The binder covers a polar, largely helical face of an HTH luxR-type domain-containing protein from Actinomycetes. A short stretch of mixed charge forms the middle of this face, with arginines and a few hydrophobic side chains around its rim. All structures and binding effects described here come from computation, and none has been measured.

The target sequence is: MRNRLVRVHRELSGSEASELRILAPTLTVREAEVLELAAIGATNLVIAAELGIGSETVKSYLGSAMRKLDASNRTAAVSAARSYGLISNR

The starting design, an antibody Fv, is: VH: EVQLLESGGGLEQPGGSLRLSCVVSGFTLSDESVNWVRQAPGKGLEWVAIIDGDEGLTYHADSVKGRFTISRDDSKNTLFLQMNNLRAEDTAVYYCTTKKDDDGSTLGSFWGQGTLVTVSS VL: DIVMTQSPLSLPVSPGEPASISCRSTQSLLDDDPNWLDWYLQKPGQSPQLLIYLASNRASGVPDRFSGSGSGTYFTLKISRVEAEDFGVYYCVQTLQEPYTFGQGTKLEIK

Computed backbone of the complex, before any changes:
Amino acid sequence: MRNRLVRVHRELSGSEASELRILAPTLTVREAEVLELAAIGATNLVIAAELGIGSETVKSYLGSAMRKLDASNRTAAVSAARSYGLISNR
Amino acid sequence: EVQLLESGGGLEQPGGSLRLSCVVSGFTLSDESVNWVRQAPGKGLEWVAIIDGDEGLTYHADSVKGRFTISRDDSKNTLFLQMNNLRAEDTAVYYCTTKKDDDGSTLGSFWGQGTLVTVSS
Amino acid sequence: DIVMTQSPLSLPVSPGEPASISCRSTQSLLDDDPNWLDWYLQKPGQSPQLLIYLASNRASGVPDRFSGSGSGTYFTLKISRVEAEDFGVYYCVQTLQEPYTFGQGTKLEIK
């Protein structure tokens, strides 16, 4: 939906239980779904068919997710989303 | 500053062919999806085709599918529309359009001036 | 295909008056949060220009007298006070899925 609660990611700075609150980006339901399918290798065309929307609309959701994750490509976006726990670790 | 410049329009007979070009400056064509949209004289806008910037996938409106082919040459930063088996109803001004700066519009915030295609016997 | 229907097709107004244009779709354009609908203005002799994207967001440089609203299958473009440069033809277009489809256009003209 709207701006969601940003998840805190603990950055363990070596040892001392120093916990950095890392504000994880908030993905919409659709952005997460697009990344889940991209993570298993689906093309935008396949994702579009699965979700019942246009492939350019899929590209828009993917672009939004990549910007939120500060990722330069879909592989990096999938990796970042996994590390934040925003999509499954398949 | 983004500029799109269409060319290649003209008069043709039914069954003939034309190739439209759209030269893009101010951004790299392969970064964005680019569309052709047409407008018959005195009529509304009709989407014709799109080519994807990422995967190079193309989609065409049913009215032109099998007759028109969108393509691009990234080395020349140029979009094309190959128009075969022209019909009178293809008479229109043809615009290329794209977006920049991710304003959310899929069609585009940048439009060329258009090129006129007239199909008559 | 998603059919877009605009109303009215012609809208005479005097400068300084408000204007309201509606757009209906045969299918909901709401997907996730956004409504995948844009508004364009085509002034006489010019190419179309983007006014509103995703139903309610003004494009860069568009004056705040323009506003878009609506959700699902019914959308409205409003001009709070029509100015001389606002006359022309307004189009809605859905971009949820290919083929992208425009409304018929609404001609805003001097009363």

Binder residues are marked HC for the heavy chain or LC for the light chain, and numbering runs sequentially along each chain, not by an antibody scheme. In the starting model, the HC loops gather around the target's Glu56 and Lys59 and reach out to its Asn44, Leu45, Arg67 and Arg74. The LC covers target Thr28, Arg30 and much of the stretch from Ile53 to Tyr61. Each candidate is compared with its parent, the best design so far.

The first candidate has glycine in place of HC Asp54, in CDR-H2, and computed binding goes down sharply. The aspartate lies against target Lys59 in the parent, whereas the edited binder cannot be placed on the target with confidence. Glycine removes the side chain and frees the backbone, so a looser loop is a plausible cause.

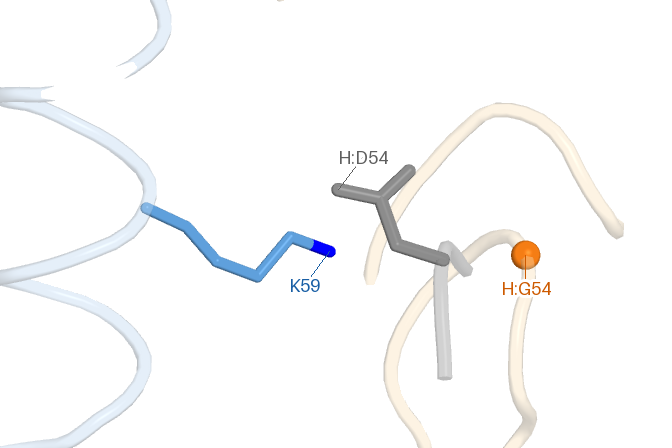
Glycine in place of HC Asp54, near target Lys59, with the old side chain in gray, the new residue in orange and the target's residues in blue. Each close-up shows one of several predicted models, with close polar atoms joined by dashes; the discussion ignores those that don't recur across predictions.

With leucine in place of HC Ile50, also in CDR-H2, the predicted effect is positive. Both side chains rest against target Glu56, but leucine branches farther from the backbone and may fit that glutamate more comfortably. Elsewhere, HC Asp54 gains a hydrogen bond to target Asn44 and LC Glu98 gains one to the backbone of Glu56, while HC Thr106 eases away from Glu56. The design with HC Leu50 becomes the parent.

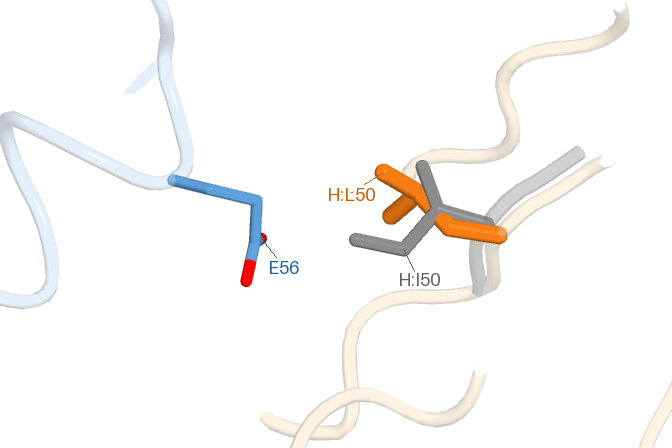
Leucine in place of HC Ile50, beside target Glu56.

Valine in place of HC Leu29, in CDR-H1, sends computed binding down. Neither residue keeps up a contact with the target, yet HC Asp52 loses its salt bridge to target Lys59, and HC Glu55 lets go of target Asn44. This position usually points into the antibody's core, so a shorter side chain may give the neighbouring CDR-H2 less support.

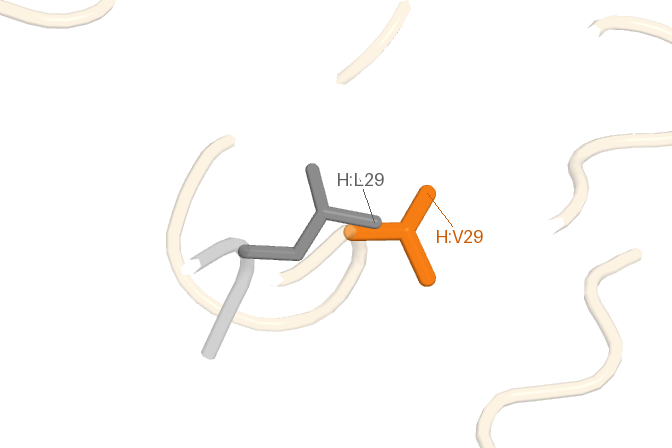
Valine in place of HC Leu29, with no target residue close enough to be drawn.

The next candidate puts aspartate in place of both HC Glu55, in CDR-H2, and LC Glu98, in CDR-L3. The predicted effect is strongly negative, and no reliable bound arrangement emerges. In the parent, HC Glu55 lies along target Thr43 and Asn44, hydrogen bonds to the Asn44 backbone and forms a salt bridge with Arg74. LC Glu98 bonds to the backbone of target Ser55 and Glu56. Aspartate keeps the charge but is a carbon shorter, so lost reach is a likely explanation, though either edit could be responsible.

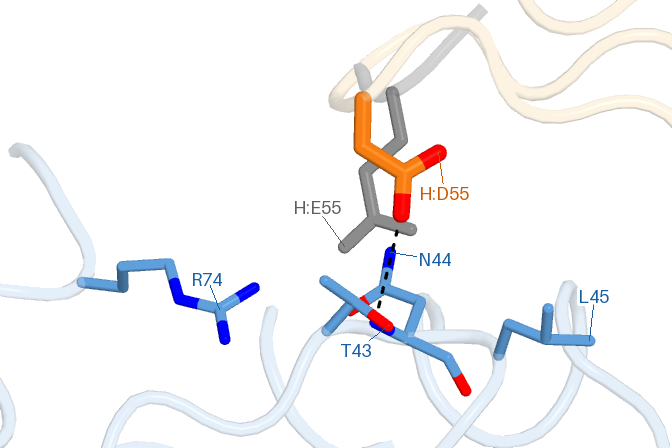
Aspartate in place of HC Glu55, with target Thr43, Asn44, Leu45 and Arg74.

When glycine stands in place of both HC Ser33, in CDR-H1, and HC Glu55, computed binding goes far down. The parent's serine hydrogen bonds to target Glu56 and Lys59 at the centre of the site, while its glutamate holds Asn44 and Arg74 at the edge. Glycine can supply none of these side-chain interactions, and the model no longer settles on a dependable complex. The share owed to each edit is unknown.

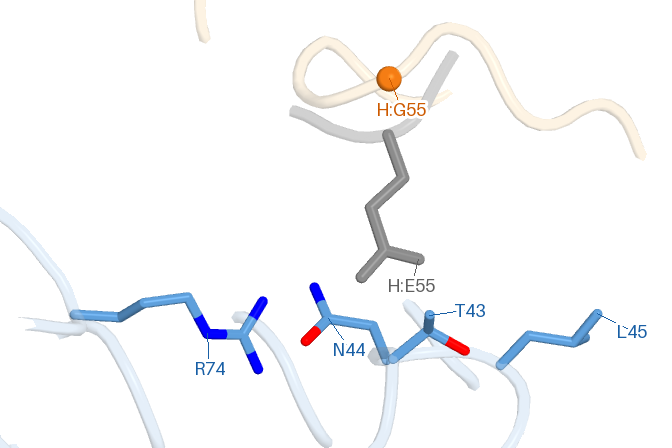
Glycine in place of HC Glu55, with target Thr43, Asn44, Leu45 and Arg74.

Glutamate in place of HC Asp31, in CDR-H1, together with threonine in place of HC Leu50, has a negative predicted effect. HC position 31 goes from grazing target Lys59 to bonding with it through the backbone, and HC Tyr59 comes against target Ser55. Threonine still meets target Glu56, but LC Glu98 loses the backbone hydrogen bond that arrived with HC Leu50. Threonine branches close to the backbone, as the original isoleucine does, which could fit a preference for leucine's shape, although the paired edits leave that unproven.

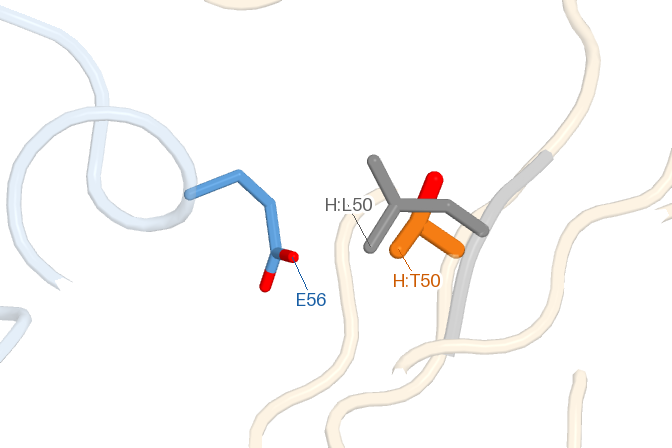
Threonine in place of HC Leu50, beside target Glu56.

Serine in place of HC Asp54 leaves computed binding about level, and the parent stays. The aspartate's hydrogen bond to target Asn44 and its contact with Lys59 give way to only a light touch on each. The negative charge therefore seems dispensable. Set beside the glycine result, this suggests that the side chain matters more for the loop's shape than for its own contacts.

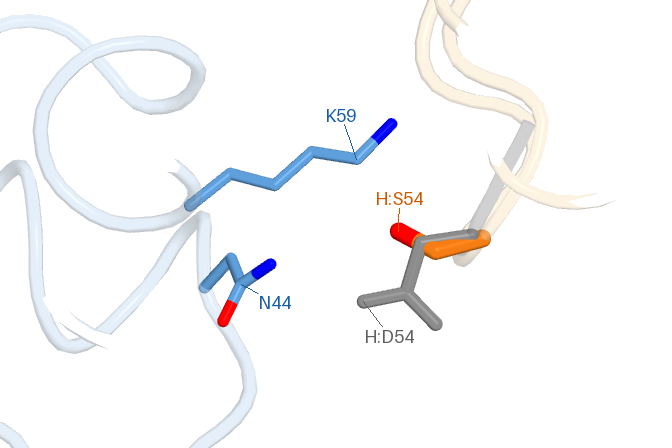
Serine in place of HC Asp54, near target Asn44 and Lys59.

Another candidate combines tryptophan in place of HC Asp52, in CDR-H2, with aspartate in place of HC Glu55. Computed binding goes down steeply, leaving no trustworthy model of the complex. HC Asp52 sits close to the like charge of target Glu56, but it also forms a salt bridge with Lys59. Tryptophan gives up that bridge and brings a large ring to a polar spot, while the shortened HC residue 55 may fall short of target Arg74. Either change might account for the loss.

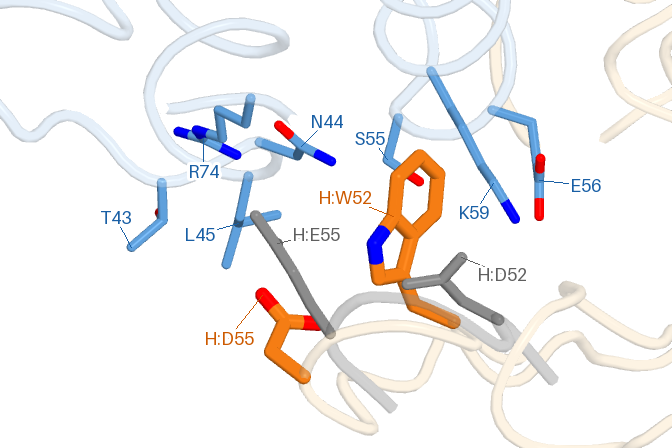
Tryptophan in place of HC Asp52 and aspartate in place of HC Glu55, with target Asn44, Glu56, Lys59, Arg74 and their neighbours.

Serine in place of HC Asp54 returns, now with histidine in place of LC Pro34, in CDR-L1, and computed binding goes up. The serine again only skims target Asn44 and Lys59, and HC Asp52 settles against Lys59. Histidine, like the proline before it, just brushes target Tyr61. Since serine alone makes little difference to this same parent, the gain probably comes from histidine or from the pairing, though the contacts do not show how. Both edits carry forward into the new parent.

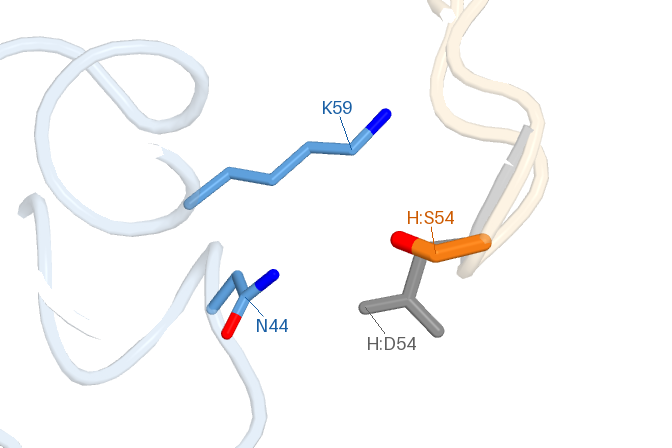
Serine in place of HC Asp54, shown with target Asn44 and Lys59.

On this parent, valine in place of HC Leu29 has a strongly negative predicted effect. Once more the position has no lasting contact with the target, and the losses appear elsewhere. HC Asp31 loses a backbone hydrogen bond to target Lys59, HC Asp52 sits less snugly against that lysine, and HC Glu55 leaves target Thr43. A loss on two different parents strengthens the inference that leucine supports the HC loops from beneath.

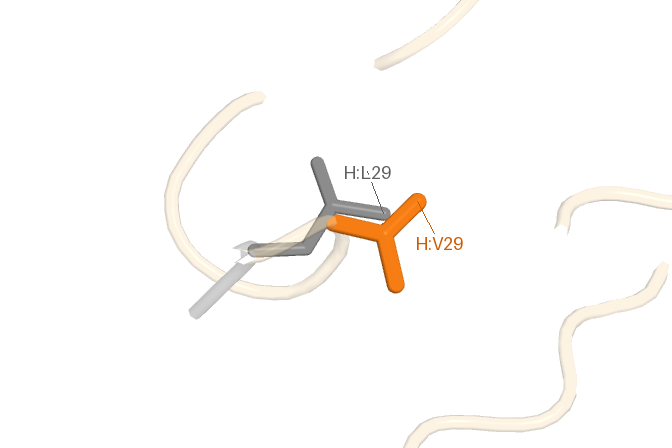
Valine in place of HC Leu29, with no target residue near enough to appear.

With glutamine in place of LC Asp32, in CDR-L1, computed binding goes down. The aspartate nestles among target Thr28, Arg30 and Tyr61, hydrogen bonding to Thr28 and to the backbone of Arg30. Glutamine keeps only a contact with Arg30. New contacts elsewhere, including a hydrogen bond from HC Glu55 to the backbone of target Leu45, do not make up the difference. A short carboxylate seems better suited than a longer, neutral amide to this spot at the start of a target helix.

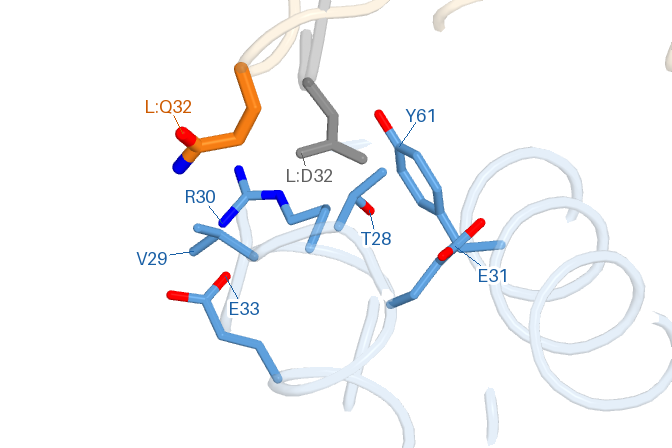
Glutamine in place of LC Asp32, with target Thr28, Arg30, Tyr61 and nearby residues.

The predicted effect of lysine in place of HC Ser33 is negative, and by a wide margin. Lysine leans on target Glu56 without forming a salt bridge, and the serine's hydrogen bonds to Glu56 and Lys59 disappear. HC Glu55 and HC Leu57 also lose touch with target Thr43 and Leu45, respectively. The long side chain probably crowds the site, and it brings a positive charge close to that of Lys59.

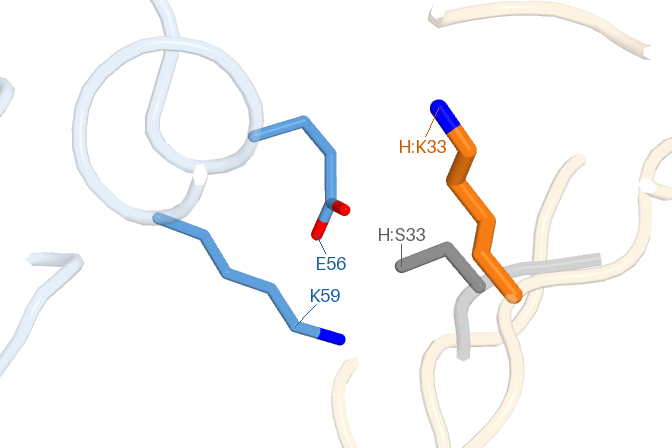
Lysine in place of HC Ser33, beside target Glu56 and Lys59.

Computed binding goes up with leucine in place of HC Thr106, in CDR-H3. The threonine makes only glancing contact with target Glu56 and Ser60, whereas leucine sits properly against Glu56, and no other contact changes. A glutamate has a nonpolar stem behind its charged tip, and the larger hydrophobic side chain may cover that stem better. The design with HC Leu106 becomes the parent.

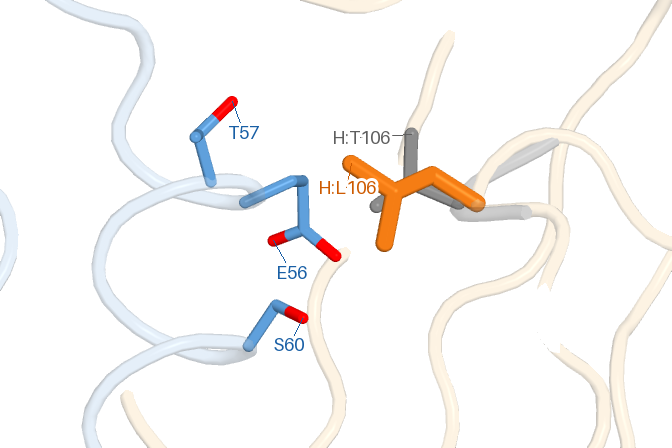
Leucine in place of HC Thr106, with target Glu56, Thr57 and Ser60.

Tryptophan in place of LC Asp32 gives a negative predicted effect. The ring lies against target Val29 and Arg30, and LC Asp31 picks up contacts with target Ile53 and Tyr61, but the hydrogen bonds to Thr28 and the Arg30 backbone are gone. As with glutamine, added surface contact appears to be a poor trade for those bonds.

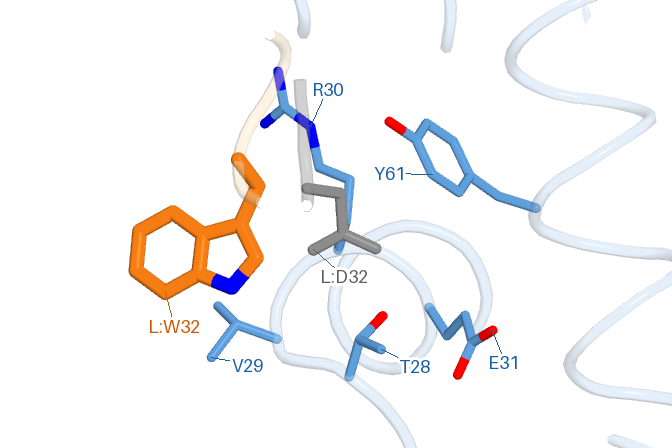
Tryptophan in place of LC Asp32, with target Thr28, Val29, Arg30, Glu31 and Tyr61.

For asparagine in place of HC Ser33, computed binding goes down. Asparagine keeps the hydrogen bonds to target Glu56 and Lys59, and both it and HC Asp52 now press against Glu56, so no lost contact explains the result. The amide may be too large here, or it may push the negative charge of HC Asp52 nearer to that of Glu56.

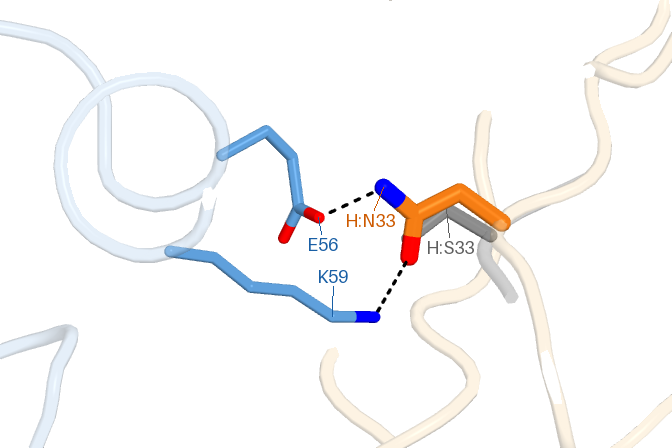
Asparagine in place of HC Ser33, beside target Glu56 and Lys59.

The best design overall has leucine in place of HC Ile50, serine in place of HC Asp54, leucine in place of HC Thr106 and histidine in place of LC Pro34. Its computed binding is far above that of the start, and its interface is modelled with confidence.

Its sequence is: VH: EVQLLESGGGLEQPGGSLRLSCVVSGFTLSDESVNWVRQAPGKGLEWVALIDGSEGLTYHADSVKGRFTISRDDSKNTLFLQMNNLRAEDTAVYYCTTKKDDDGSLLGSFWGQGTLVTVSS VL: DIVMTQSPLSLPVSPGEPASISCRSTQSLLDDDHNWLDWYLQKPGQSPQLLIYLASNRASGVPDRFSGSGSGTYFTLKISRVEAEDFGVYYCVQTLQEPYTFGQGTKLEIK

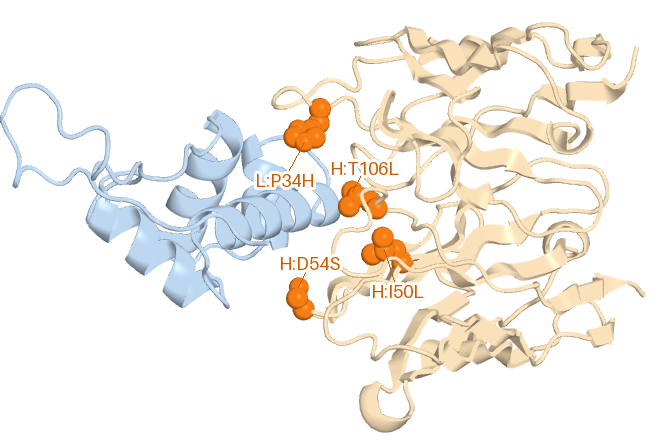
The whole final complex, with the target in pale blue, the binder in pale orange and the side chains that differ from the start as orange spheres.

The predictions favor a binder that meets the target's Glu56 and Lys59 with compact polar groups and flanks Glu56 with hydrophobic ones. That means a small hydroxyl at HC Ser33, a salt bridge from HC Asp52 to Lys59, and leucines at HC 50 and 106. At the rim, they favor the short carboxylate of LC Asp32 against target Thr28 and the Arg30 backbone. The long acidic side chains of HC Glu55, toward target Asn44 and Arg74, and LC Glu98, toward the backbone of Ser55 and Glu56, also look worth keeping, though neither they nor HC Asp52 are edited alone.

LC Asp31, Trp36, Thr95 and Leu96 cover target Arg30, Ile53, Thr57 and Tyr61 in both the starting and final models, but their tolerance for change is untested. HC 54 accepts aspartate or serine, and histidine at LC 34 is favored alongside that serine. The predictions argue against glycine at HC 54, larger side chains at HC 33 or LC 32, and shortening HC Leu29, which matters to computed binding despite having no steady contact with the target.